A glycine, with no side chain to cover its backbone, sits near the end of a helix in this site, flanked by hydrophobic and charged residues. The target is a nuclear transport factor 2 family protein from an unclassified Nonomuraea, and the binder is an antibody Fv.

Target sequence: MTKDNNTDNKAIVQRALTELVGTGDVDALAPLLSDDFRHHRPGAAASTKAEWLGAVRAALVPLAGMRVEIDHVLADGDHVVMHSRRQAPDGGPEIVVVDIWRLDGGRIAEAWEVIEPVSQAATNLTWWAAPVR

Starting design: VH: EVQLVESGGGLVQPKGSLKLSCAASGFTFSDYWMNWVRQAPGKGLEWVARIESKSFDYATYYADSVKDRFTISRDDSQSMLYLQMNNLKTEDTAMYYCVRFGFNWINNRLRFNPDYWGQGTLVTVSA VL: DIQMTQSTSSLSASLGDRVTISCRASQDILNRLNWYQQKPDGTVKVLIYYASRLQSGVPSRFSGSGSGTDYSLTISNLEQEDIATYFCQQFLGRHWTFGGGTKLEIK

All structures and binding outcomes here are computed, and none has been measured. Numbering runs sequentially along each chain, and binder residues are marked heavy or light. Each round mutates the parent sequence, the best design so far.

Heavy F56, in CDR-H2, rests on the target's helical R15 and T18. Would heavy F56V improve predicted binding? Yes, and it becomes the parent sequence. Valine keeps T18, heavy L110 moves from T18 to target V21, and light R32 loses its hydrogen bond to the target's G22 backbone. These changes do not explain the gain.

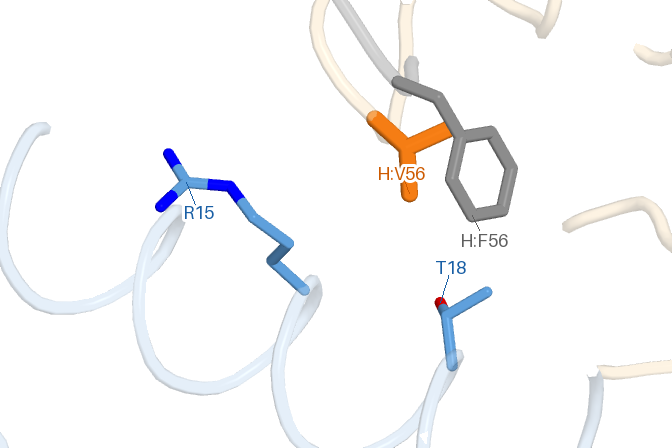
Heavy F56V beside R15 and T18, with the old side chain gray, the new one orange and target residues blue. Each close-up shows one of several predicted models, with close polar atoms joined by dashes; the discussion ignores those that don't recur across predictions.

Heavy L110 in CDR-H3 touches target V21 and pairs backbones with V68, light N31 grazes V61, and light Y50 covers A64 and G65. How would heavy L110R with light N31G and Y50W fare? Likely far worse, with no reliable pose. Charge beside V21 may be costly, but no mutation is isolated.

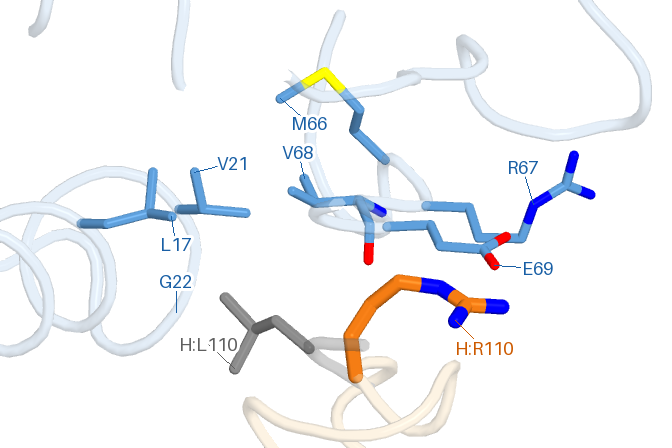
Heavy L110R overlaid on the earlier pose, near target V21 and V68.

Heavy N108 lies against target I70 and bonds to its backbone, while light G93 in CDR-L3 brushes T23 and D25. Does heavy N108D with light G93S hurt? Yes, predicted binding suffers greatly. The model finds no convincing placement, leaving the cause open.

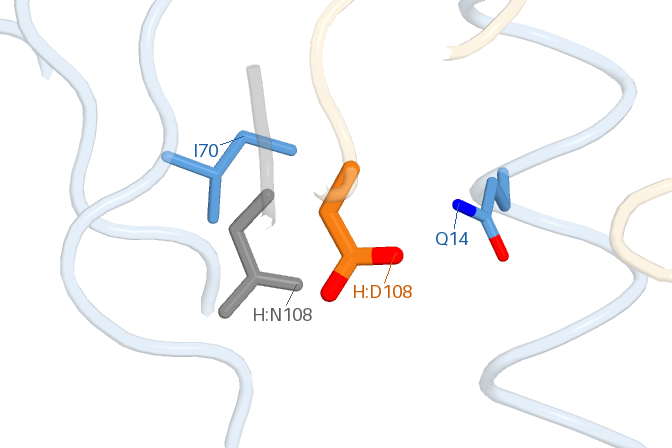
Heavy N108D overlaid on the earlier pose, near target Q14 and I70.

Light L92 sits against the target's loop residue G24. Should we expect light L92T to change binding? Yes, for the worse, and the pose becomes uncertain. Shorter, polar threonine probably covers the glycine less well.

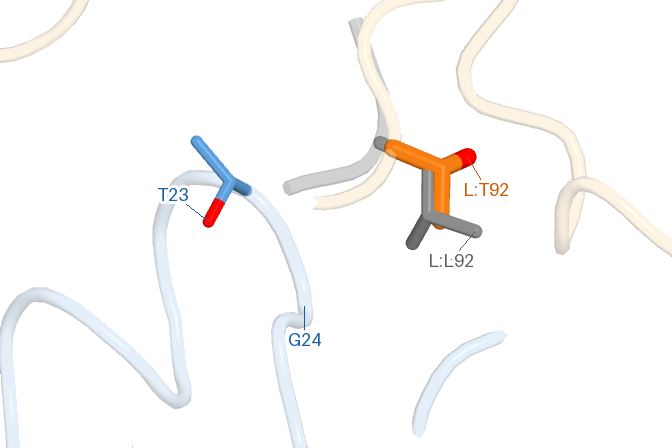
Light L92T beside target T23 and G24.

Light Y50, in CDR-L2, lies over target A64 and G65. Would light Y50D tighten or loosen the modelled grip? Loosen it sharply, leaving no dependable pose. Aspartate presumably removes a broad packing surface and puts charge against an uncharged loop.

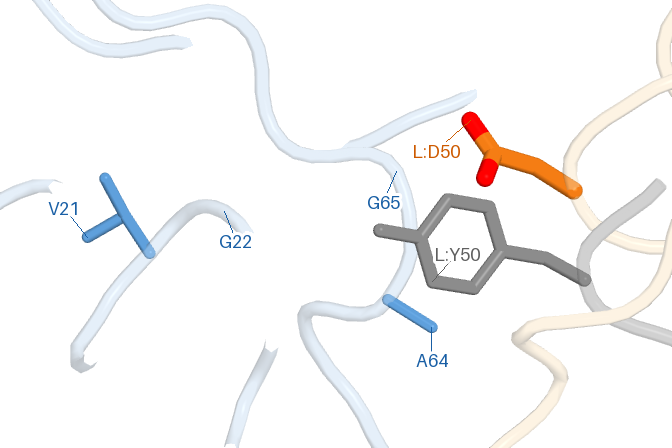
Light Y50D near target V21, G22, A64 and G65.

Light L30, in CDR-L1, nestles against target L60 and V61. Which way does predicted binding move with light L30R? Steeply downward, without a settled pose. This hydrophobic patch probably suits leucine better than a charged side chain.

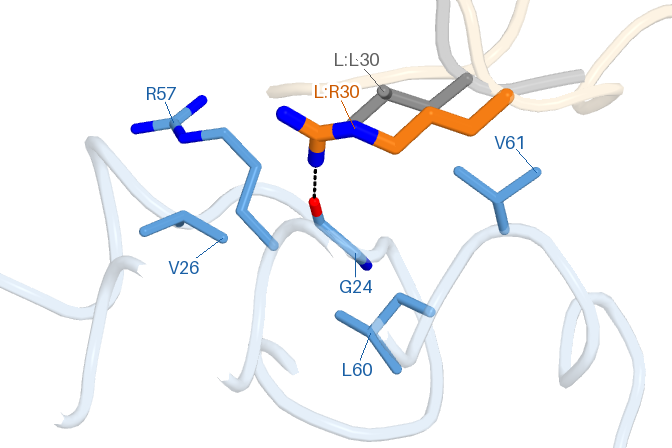
Light L30R near target R57, L60 and V61.

In CDR-H3, heavy F103 covers target G22 and T23, heavy N108 meets I70, and heavy L110 meets V21 and V68. Would heavy F103I, N108A and L110K improve the design? No, they bring a large predicted setback and no trustworthy pose. Losing the ring or adding charge beside V21 could each contribute.

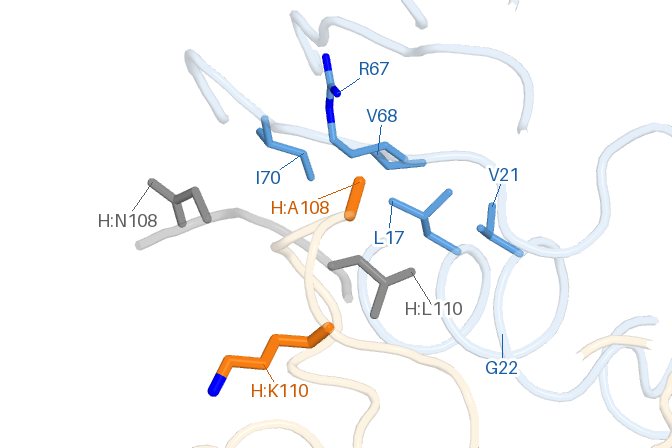
Heavy N108A and L110K overlaid on the earlier pose, near target V21 and I70.

Light R32, in CDR-L1, leans on target L60 and hydrogen-bonds to its backbone. How would light R32I fare? Likely far worse, with no clear placement. Isoleucine lacks arginine's reach and hydrogen-bond donors, which may explain the loss.

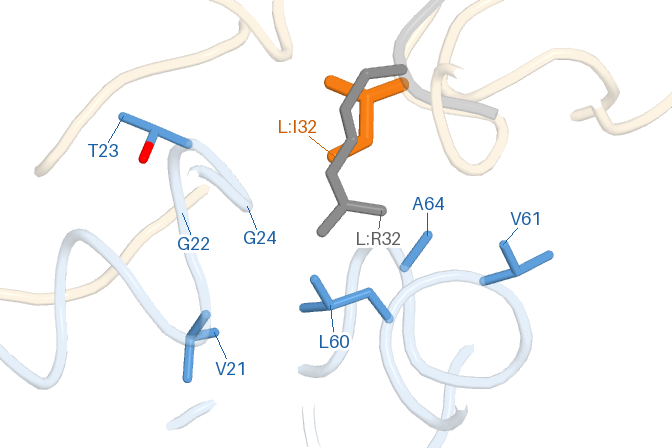
Light R32I overlaid on the earlier pose, near target G22 and L60.

Heavy R109 forms a salt bridge with target E69, light R32 holds L60, and light Y50 covers A64 and G65. Does heavy R109H with light R32F and Y50L hurt? Yes, severely in the prediction, and no firm pose emerges. Lost arginine bonds are plausible causes, though the effects cannot be separated.

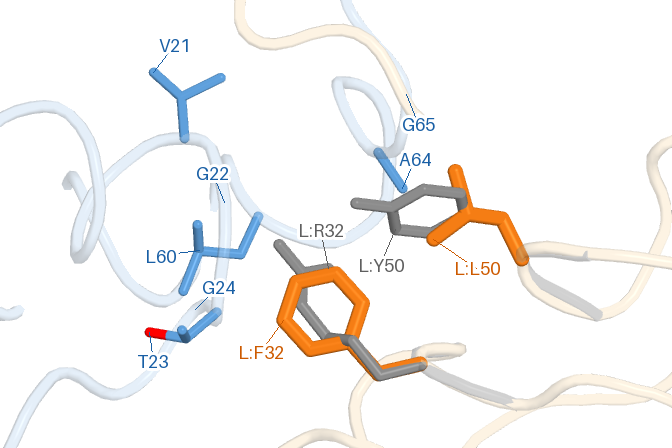
Light R32F and Y50L overlaid on the earlier pose, near target L60, A64 and G65.

Heavy N108 contacts target I70, heavy L110 contacts V21 and V68, and light G93 skims T23 and D25. Should we expect heavy N108D and L110F with light G93R to change binding? Yes, greatly for the better, giving a new parent sequence.

The pose shifts. Heavy D108 forms a salt bridge with target K10, hydrogen-bonds to Q14 and touches V73. Heavy F110 covers L17, T18 and V21, while light R93 pairs backbones with T23 and rests on D25. Heavy R109 gives up E69. Charge pairing and broader hydrophobic packing may both help, but heavy N108D also appeared in a losing round, so its value may depend on its companions.

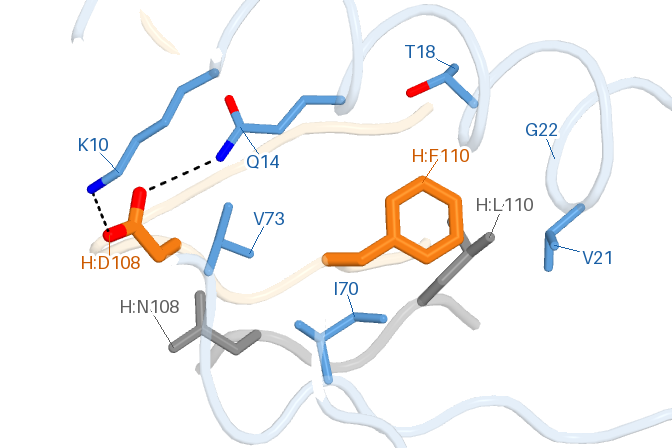
Heavy L110F and N108D near target K10, Q14, T18 and V21.

Heavy V56 now touches target R15, and light Y50 hydrogen-bonds to the V21 backbone. Would heavy V56F with light Y50F tighten or loosen the modelled grip? Tighten it, and both carry forward. Heavy F56 spans R15 and T18, heavy S55 gains a backbone hydrogen bond with R15, and heavy W105 reaches M82. Light F50 only grazes V21 and G22. The restored heavy-chain ring may suit the shifted pose, though neither mutation is tested alone here.

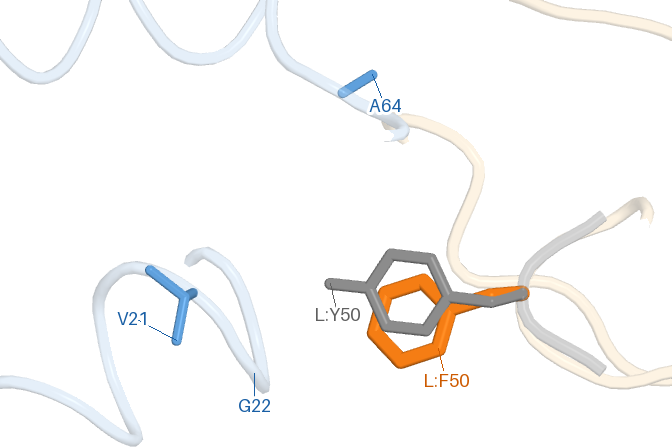
Light Y50F near target V21, G22 and A64.

Light D28 brushes target V61, light L30 rests on L60 and V61, and light R32 now bonds to the backbone of L20, V21 and G22. Which way does predicted binding move with light D28F, L30V and R32A? Far downward, with no credible pose. Losing those backbone bonds is a plausible cause, though not an isolated one.

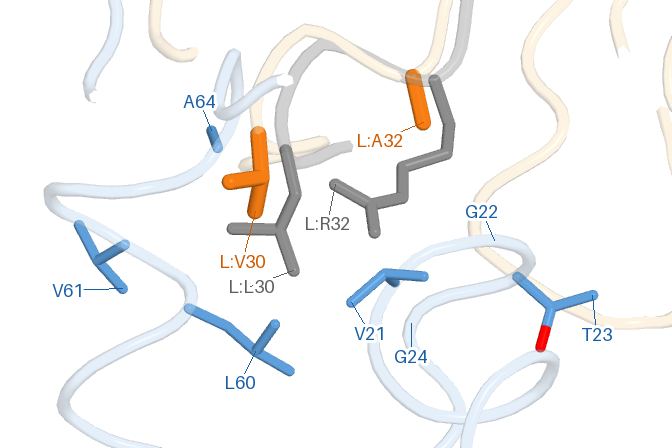
Light R32A and L30V overlaid on the earlier pose, near target G22, L60 and V61.

Heavy E52, initially paired with target R15, now has no consistent target contact. Would heavy E52K improve the design? No, it is a large predicted setback, and the pose is unresolved. Lysine might repel R15 or disturb CDR-H2, but direct contacts offer no explanation.

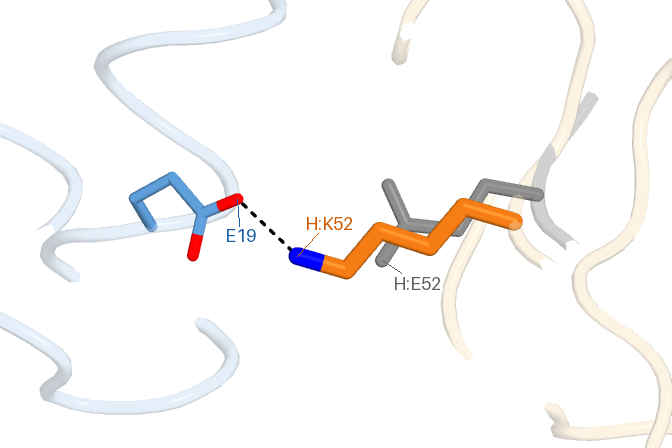
Heavy E52K beside target E19.

Heavy F103 covers target T18, G22 and T23. Heavy W105 lies against Q14, L17, I70 and M82, bonding to T18 and the Q14 backbone, and heavy D108 engages K10, Q14 and V73. How would heavy F103Y, W105F and D108Y fare? Likely far worse. Heavy Y103 makes no lasting contact, heavy F105 loses M82 and the hydrogen bonds, and heavy Y108 keeps its packing but loses the polar links. Packing alone seems insufficient, though the blame cannot be divided.

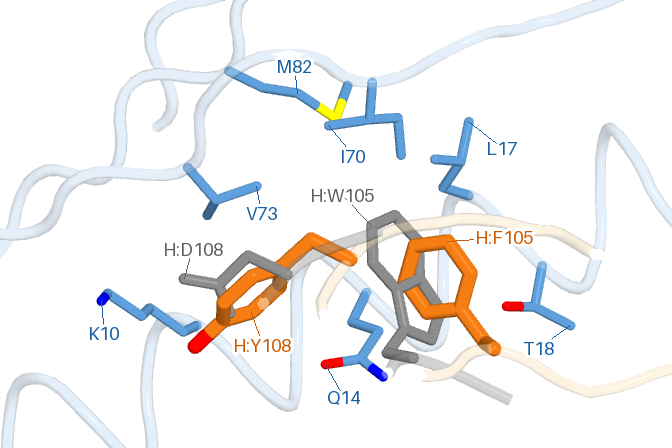
Heavy W105F and D108Y near target K10, Q14, T18 and M82.

Heavy D57 forms a salt bridge with target R15, and light R32 grips the backbone from L20 to G22. Does heavy D57Q with light R32I hurt? Yes, predicted binding suffers badly, with no reliable pose. Both remove polar anchors, and light R32I was already damaging alone in the earlier pose.

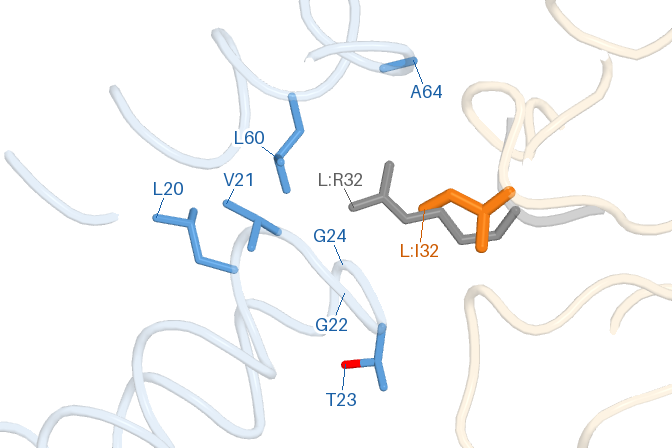
Light R32I overlaid on the earlier pose, near target L20, V21 and G22.

The best design carries heavy N108D and L110F with light Y50F and G93R, and has heavy F56 restored. It is predicted to bind far better than the start, with a confidently modelled interface.

Final design: VH: EVQLVESGGGLVQPKGSLKLSCAASGFTFSDYWMNWVRQAPGKGLEWVARIESKSFDYATYYADSVKDRFTISRDDSQSMLYLQMNNLKTEDTAMYYCVRFGFNWINDRFRFNPDYWGQGTLVTVSA VL: DIQMTQSTSSLSASLGDRVTISCRASQDILNRLNWYQQKPDGTVKVLIYFASRLQSGVPSRFSGSGSGTDYSLTISNLEQEDIATYFCQQFLRRHWTFGGGTKLEIK

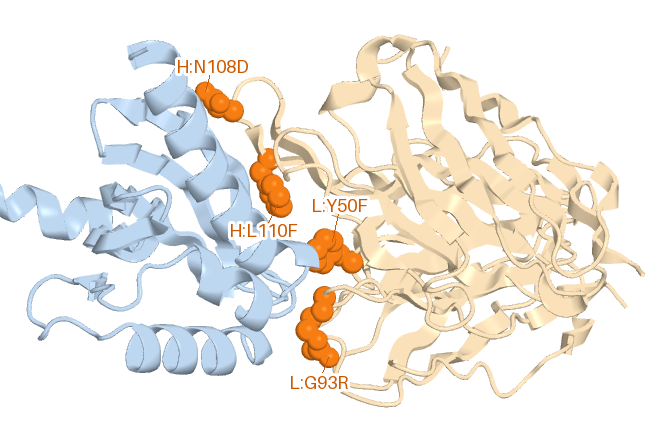
The final complex, with the target pale blue, the binder pale orange and side chains that differ from the start as orange spheres.

The predictions favor aromatic cover along the target's Q14 to T23 helix, from heavy F56, F103, W105 and F110, with the tryptophan also supplying hydrogen bonds. They favor acids at heavy 57 and 108, facing target R15 and K10, and arginine at light 32 for the backbone around G22. Light R93 and R94 meet target D25, while leucines at light 30 and 92 cover L60, V61 and G24. Several of these preferences rest on combined mutations or modelled contacts alone. The clearest things to avoid are arginine at light 30, aspartate at light 50, lysine at heavy 52, threonine at light 92 and a hydrophobic replacement for light R32.